Client: The target is UPF0102 protein TBC1_11206 from Bacteroidota: MAEHNDLGRAGEEIAAKHLRDHGYTIRDTNWRFGKDEIDIIAETDNCLVVVEVKTRTSNYFGEPEVFVNSAKQRFLVRATQAYIEKNNIEKEARFDIISVILNNTTKRVHHIEDAFYPVL

The starting nanobody, numbered sequentially along its chain, is: QVQLQESGGGLVQAGDSLRLSCTTSGSSLSLYNMGWFRQAPGEEREFGASINRDGFPLYADSVKGRFTISRDNAKNTVYLQMNSLKAEDTAVYYCAARRRRPGRPLGYSIYWGQGTQVTVSS

Here is the predicted structure of the unmutated complex.
């Protein structure tokens, strides 16, 4: 089983490939803001797409649960606003989650578009 | 413009369950990402759960495995099933409807209900 850092990086590479294969342009990866980072910033013709990548190794048969706490949502809003200002973005911003299950036998990608609208 | 009405709050004992409902009017539920937020006395309003237009749920860590959000677009209602309630879950619970507004990168319209009180005694 890969270390957390290696697993996280592998998951992000898989997510980035998924985005490129589906017509997205990658603008930035691991874009730092304060103490945290935005995993992937991508775009389409019409949208800036901010992507949080969640990578798991579980073979557990169950529901695909994704958890993003209030602090992470607040971070993503603030970081995205800063990115928009720095880069003079005029496109609409969308927040997606890409869930990656990666282990010895499985590489599964679940792209949840427009997963949340950050409020707080 | 969408209007939201929460119901189902009340006083319960720790370990009990409650089901909150949020009924929309004035617009179709299907147009919105929906969420439940909560605010304890002296605290900021915090995210609990959301469900996007496609029915994908998202949860805060603090409610993991205990709360379930669902939507019934035909009934214009969103539900929050709360199991294994704890004193820490005591809060006013707010339904929120969120929709992207064209023309701005972070332009969201957000509509709040008036809230419903949930009190969990230990």
């Amino acid at each position: 089983m890969a270390e957390h850092n290696d697993l996280g990086r592998a998951g992000e590479e898989i997510a980035a490939k998924h985005l490129r294969d589906h017509g997205y342009t990658i603008r930035d990866t691991n874009w730092r803001f304060g103490k945290d980072e935005i995993d992937i910033i991508a775009e389409t013709d019409n949208c800036l797409v901010v992507v949080e990548v969640k990578t798991r190794t579980s073979n557990y048969f169950g529901e695909p649960e994704v958890f993003v706490n209030s602090a992470k949502q607040r971070f993503l809003v603030r970081a995205t606003q800063a990115y928009i200002e720095k880069n003079n973005i005029e496109k609409e911003a969308r927040f997606d989650i890409i869930s990656v299950i990666l282990n010895n036998t499985t590489k599964r990608v679940h792209h949840i578009e427009d997963a949340f609208y950050p409020v707080l | 413009q969408v209007q939201l009405q929460e119901s189902g709050g009340g006083l319960v004992q720790a370990g009990d369950s409650l089901r909150l409902s949020c009924t929309t009017s004035g617009s179709s539920l299907s147009l919105y990402n929906m969420g439940w937020f909560r605010q304890a006395p002296g605290e900021e309003r915090e995210f609990g759960a959301s469900i996007n237009r496609d029915g994908f749920p998202l949860y805060a860590d603090s409610v993991k495995g205990r709360f379930t959000i669902s939507r019934d677009n035909a009934k214009n209602t969103v539900y929050l099933q709360m199991n294994s309630l704890k004193a820490e879950d005591t809060a006013v619970y707010y339904c929120a409807a969120r929709r992207r507004r064209p023309g701005r990168p972070l332009g969201y319209s957000i509509y709040w209900g008036q809230g419903t009180q949930v009190t969990v005694s230990s």

Consultant: All structures and binding effects here are predictions from scored models of the interface, not measurements.

Client: What does the first trial, Phe56→Trp/Arg100→Gln in the binder, do?

Consultant: It is predicted to impair binding severely. In the parent, CDR2's Phe56 touches target Val66, His110 and Ile112, while CDR3's Arg100 forms salt bridges with target Glu92 and Asp114. Neutral glutamine cannot replace that charge pairing, but the variant has no reliable pose to confirm this explanation.

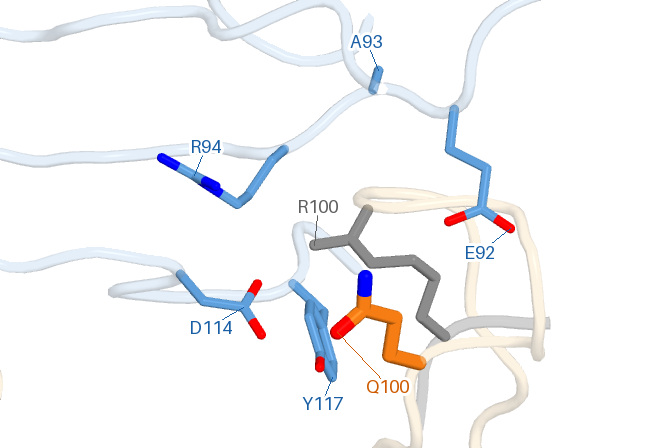
Arg100→Gln overlaid on the parent's pose near target Glu92 and Asp114, with the old side chain gray, the new orange and target residues blue. In every panel, a dashed line is a polar contact in that particular model; the text follows the consensus of the predictions, so the two can differ.

Client: And Pro57→Gly/Gly103→Ile?

Consultant: Predicted affinity decreases sharply. Pro57 in CDR2 only grazes target Val66, as Gly103 in CDR3 does target Glu92, so contacts explain little, and the variant's placement is uncertain. Removing proline's rigidity or glycine's flexibility may distort the loops.

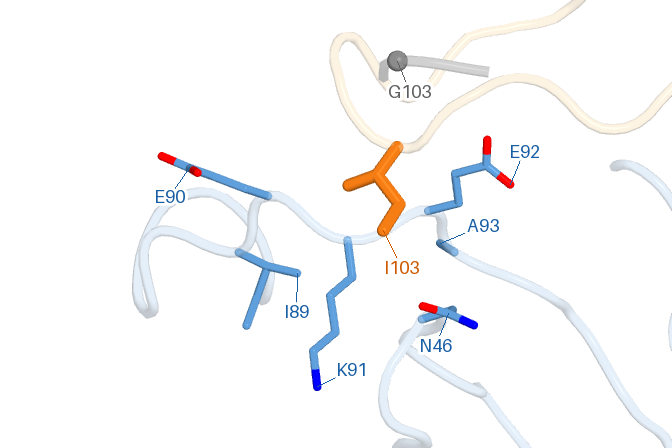
Gly103→Ile overlaid on the parent's pose near target Lys91 and Glu92.

Client: What about Asn33→Met/Arg98→Leu?

Consultant: This pair is computed to be favorable and becomes the parent. In CDR1, Met33 gives up a hydrogen bond to the target's Asp114 backbone and lies against Phe116 as well as Tyr117. In CDR3, Leu98 still touches target Tyr117 but loses arginine's bond to its backbone and the Val119 contact. Binder Phe47 also leaves target Ser70 and Gln73. Nonpolar side chains may suit the aromatic patch enough to offset these losses.

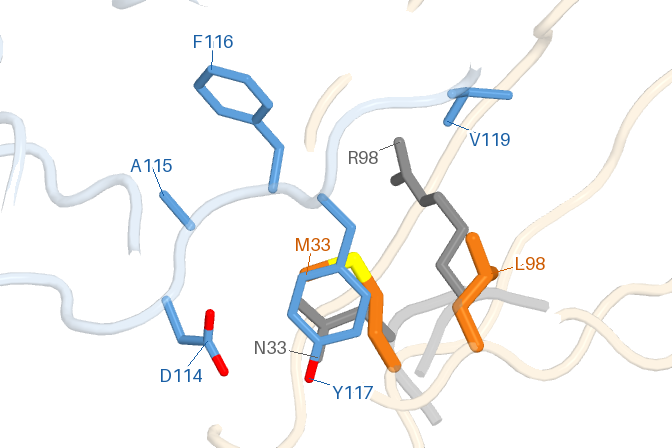
Asn33→Met/Arg98→Leu beside target Asp114, Phe116 and Tyr117.

Client: How does Phe56→Tyr/Leu98→Gln/Tyr108→Glu compare?

Consultant: The modelled interaction gets weaker. Tyr56 adds contact with target His110, and Gln98 stays on target Tyr117. However, CDR3's Tyr108 had rested on target Pro118 and Val119 and hydrogen-bonded to the Pro118 and Leu120 backbone, whereas glutamate finds no stable partner. A charge probably suits this nonpolar stretch poorly.

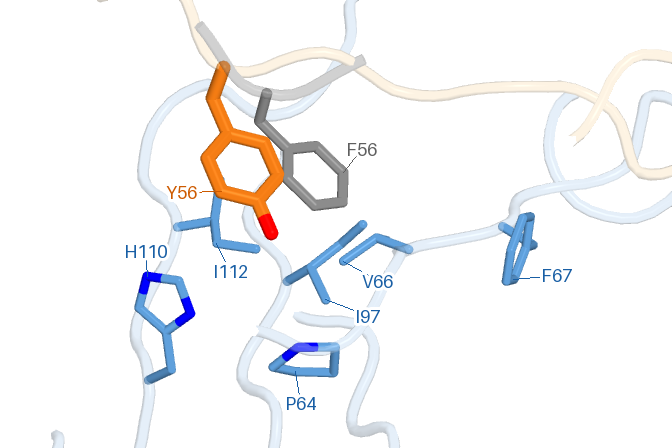
Phe56→Tyr near target His110 and Ile112.

Client: What happens with Phe56→Trp/Leu106→Thr?

Consultant: It is far inferior by the score. Trp56 reaches target Pro64 and His110 in addition to Ile112. But CDR3's Leu106 had nestled among target Thr80, Gln81, Ile84, Ala93 and Phe95, and smaller, polar threonine keeps only Gln81. Its new hydrogen bond there seems a poor exchange for filling a largely hydrophobic pocket.

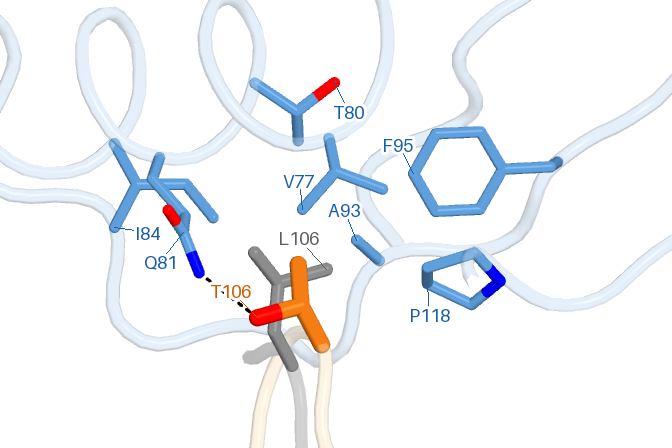
Leu106→Thr among target Gln81, Ile84 and Phe95.

Client: And Phe56→Arg/Arg99→Tyr?

Consultant: These swaps are computed to be strongly unfavorable. Arg56 still touches target Ile112, and CDR3's position 99 loses only a glancing contact with target Tyr117. Binder Leu58 even gains contacts, so the cause is unclear, though a charge beside the target's hydrophobic Ile112 could be costly.

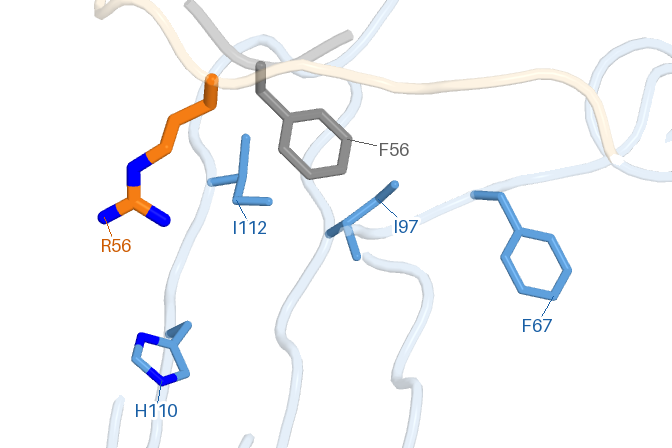
Phe56→Arg near target Ile97, His110 and Ile112.

Client: What does Met33→Leu/Arg100→Ile/Tyr108→Leu give?

Consultant: A large decrease in predicted affinity, with no dependable pose. Met33 had touched target Phe116 and Tyr117, and leucine is chemically similar. The other swaps remove the charge that paired with target Glu92 and Asp114 and the tyrosine that lay along target Pro118. Hydrophobicity alone may not replace those groups.

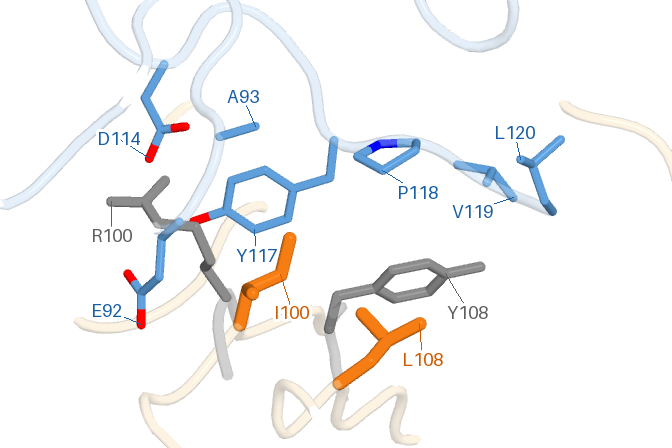
Arg100→Ile/Tyr108→Leu overlaid on the parent's pose near target Glu92, Asp114 and Pro118.

Client: How about Pro105→Ile/Tyr108→Gln?

Consultant: The modelled interaction gets much weaker. CDR3's Pro105 had sat against target Ile84, Glu90 and Lys91, with a backbone hydrogen bond to Ala93. Isoleucine merely brushes target Glu90 and Glu92, and Gln108 makes no lasting contact. Binder Leu106 also loses target Thr80 and Gln81, suggesting that proline's ring helps position its neighbor.

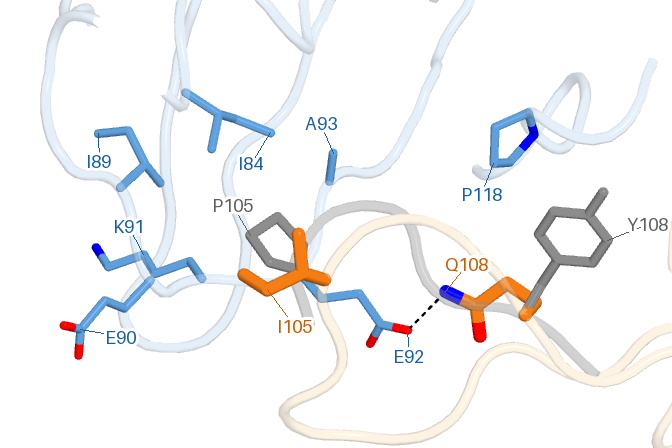
Pro105→Ile/Tyr108→Gln with target Ile84, Ala93 and Pro118.

Client: What is the result for Leu58→Ala/Arg100→Tyr?

Consultant: It is predicted to impair binding greatly, and the variant cannot be placed with confidence. CDR2's Leu58 had reached target Phe116, which alanine is probably too short to do. Tyrosine lacks Arg100's positive charge for target Glu92 and Asp114. Either loss could be responsible.

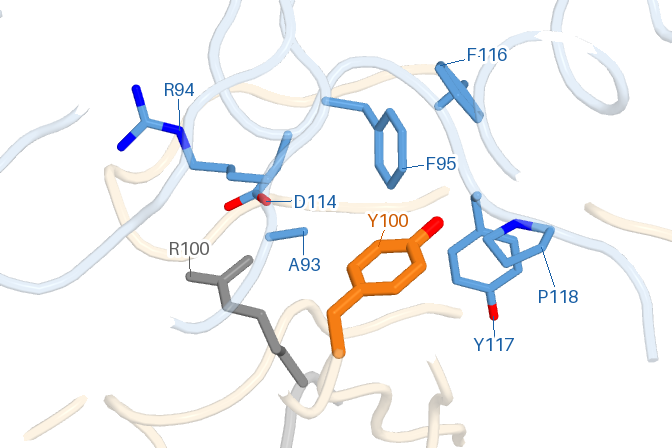
Arg100→Tyr near target Arg94, Asp114 and Tyr117.

Client: And Met33→Asn/Leu98→Arg/Tyr108→Ser?

Consultant: By the score, this trial is far inferior. Asn33 regains its bond to the target's Asp114 backbone, Arg98 touches target Tyr117 and Pro118, and Ser108 holds no steady contact. Serine's hydroxyl seems unable to substitute without the ring's reach, although undoing the earlier favorable pair probably contributes too.

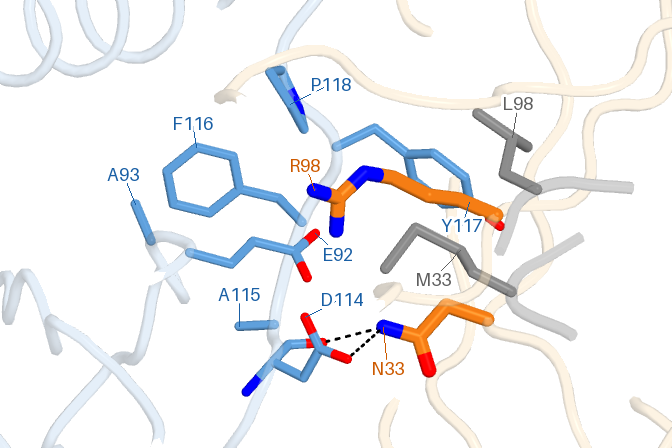
Met33→Asn/Leu98→Arg beside target Asp114, Tyr117 and Pro118.

Client: What about Met33→Asn/Phe56→Ala/Leu98→Ile?

Consultant: Predicted affinity increases, making this the new parent. Asn33 trades contact with target Phe116 for a hydrogen bond to Asp114. Ile98 touches target Val119 as well as Tyr117, and little Ala56 still reaches target Ile112, so a ring appears dispensable there. Binder Phe47 regains target Ser70 and Gln73, and binder Ser50 bonds to the target's Ala115 backbone. The binder may sit more snugly, but no single swap can take the credit.

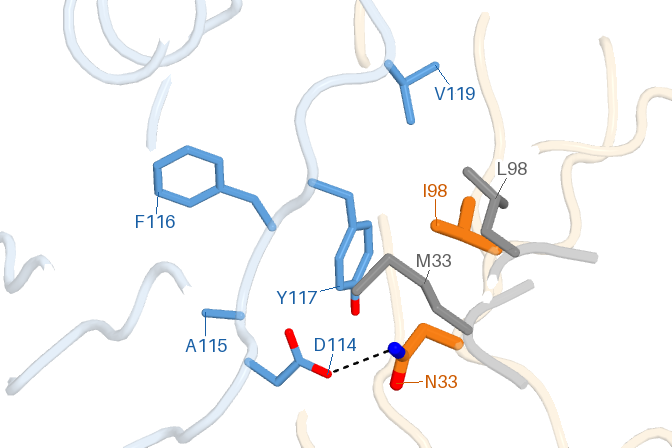
Met33→Asn/Leu98→Ile beside target Asp114, Tyr117 and Val119.

Client: How does Arg101→Leu/Pro105→Glu fare?

Consultant: It is computed to be highly unfavorable, and no trustworthy pose emerges. CDR3's Arg101 had only skimmed target Glu92, whereas Pro105 touched target Ile84 and Glu90 and bonded to the Ala93 backbone. Glutamate could both loosen the loop and repel the target's nearby glutamates.

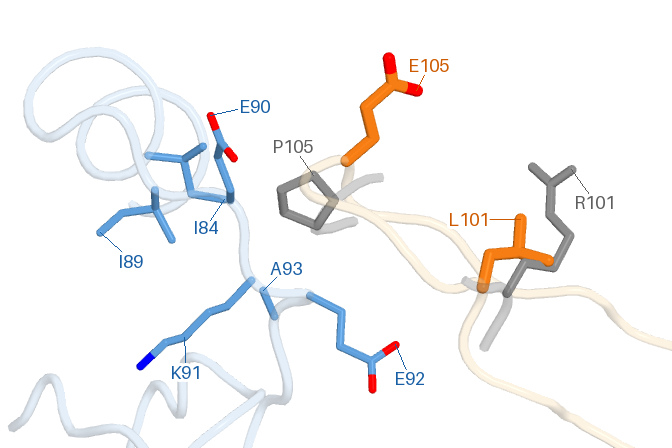
Arg101→Leu/Pro105→Glu near target Ile84, Glu90 and Glu92.

Client: And Ile98→Val/Pro102→Ala/Leu106→Ile?

Consultant: Predicted affinity decreases steeply. With the pose unresolved, any reason is tentative. Val98 offers less surface to target Tyr117 and Val119, and Ile106 may fit differently between target Ile84 and Phe95. Pro102 scarcely met target Glu92 but may have stiffened CDR3.

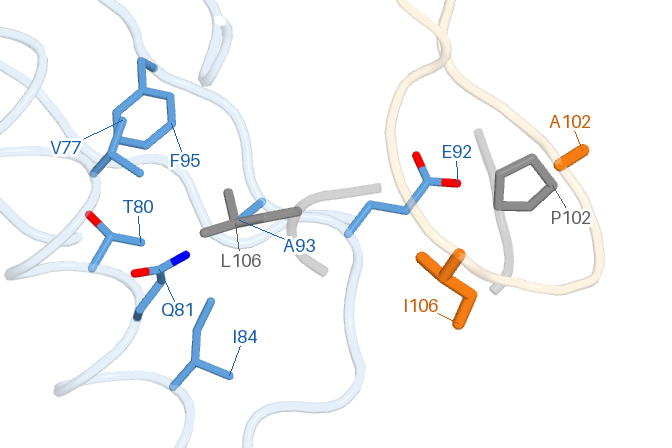
Pro102→Ala/Leu106→Ile overlaid on the parent's pose near target Ile84, Glu92 and Phe95.

Client: What does Arg101→Lys/Leu106→Ile do?

Consultant: It makes the modelled interaction much weaker. Lys101 grazes target Glu92 just as arginine did. Ile106 keeps target Thr80, Gln81 and Ile84 and adds Pro118, but loses Ala93 and Phe95. Binder Leu58 and Tyr59 also lose target Phe116 and Glu65, respectively. The pocket probably prefers leucine's branching farther from the backbone, though that swap is never isolated.

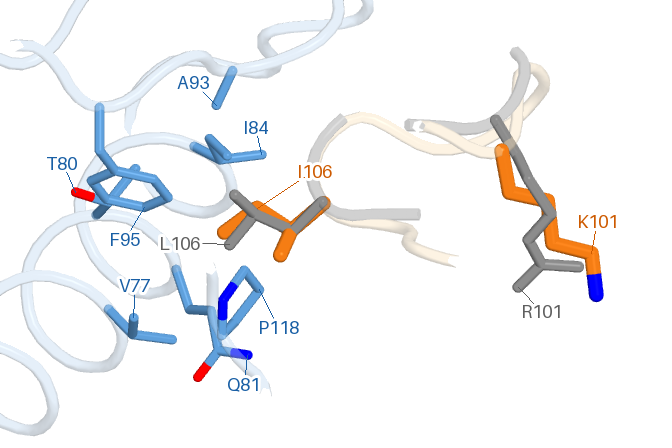
Arg101→Lys/Leu106→Ile with target Ile84, Ala93, Phe95 and Pro118.

Client: And Ser50→Arg/Tyr108→Asp?

Consultant: The pair is predicted to impair binding severely. CDR2's position 50 switches its hydrogen bonding from the target's Ala115 backbone to that of Glu113 and Asp114, while Asp108 loses target Tyr117 and Pro118. The pose shifts, with binder Phe47 and Asn52 losing their bonds to target Ser70 and Glu113. Arginine's bulk, the missing ring or both may unseat the binder.

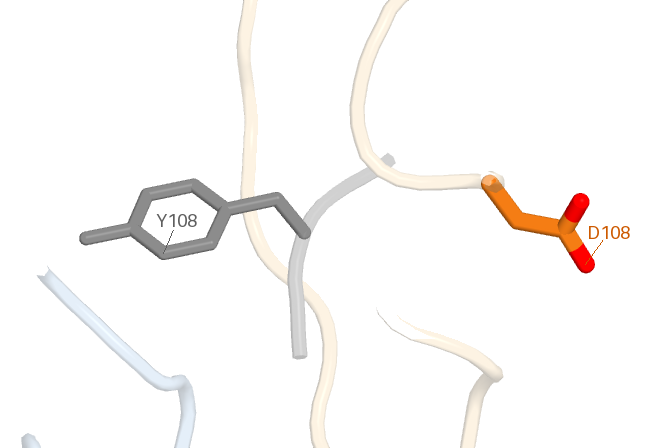
Tyr108→Asp, with the parent overlaid on the variant's pose.

Client: Which design is best overall?

Consultant: The one from the Met33→Asn/Phe56→Ala/Leu98→Ile trial, which differs from the start only by Phe56→Ala/Arg98→Ile. It is far superior to the start by the score, with a moderately confident predicted interface: QVQLQESGGGLVQAGDSLRLSCTTSGSSLSLYNMGWFRQAPGEEREFGASINRDGAPLYADSVKGRFTISRDNAKNTVYLQMNSLKAEDTAVYYCAAIRRRPGRPLGYSIYWGQGTQVTVSS

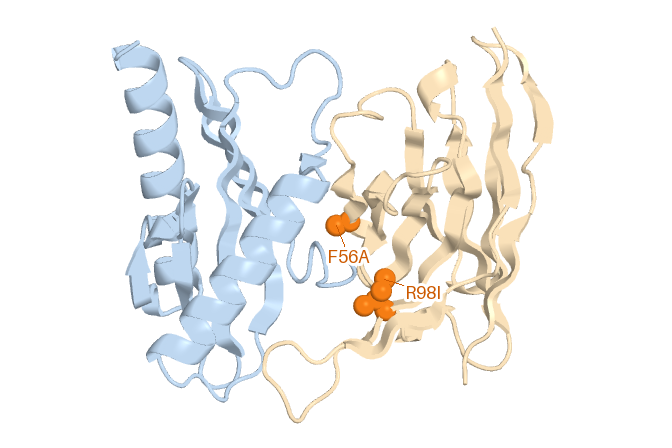
The final complex, with the target pale blue, the binder pale orange and Phe56→Ala/Arg98→Ile as orange spheres.

Client: What does this target want from a binder?

Consultant: The predictions favor a CDR3 with positive Arg100 for target Glu92 and Asp114, rigid Pro105 beside target Ala93, and Leu106 in the pocket between target Ile84 and Phe95. Along target Tyr117 to Val119, they favor nonpolar Ile98 and aromatic Tyr108.

Elsewhere, the best model has small residues at binder positions 50 and 56, Asn33 hydrogen-bonding to target Asp114, hydrophobic Leu58 against target Val68 and Phe116, and Tyr59 pairing its backbone with target Val66 and Val68.

The predictions disfavor neutralizing binder Arg100, replacing Pro105, reshaping Leu106, removing Tyr108's ring or putting arginine at 50 or 56. Since every trial combines swaps, each of these preferences remains an inference.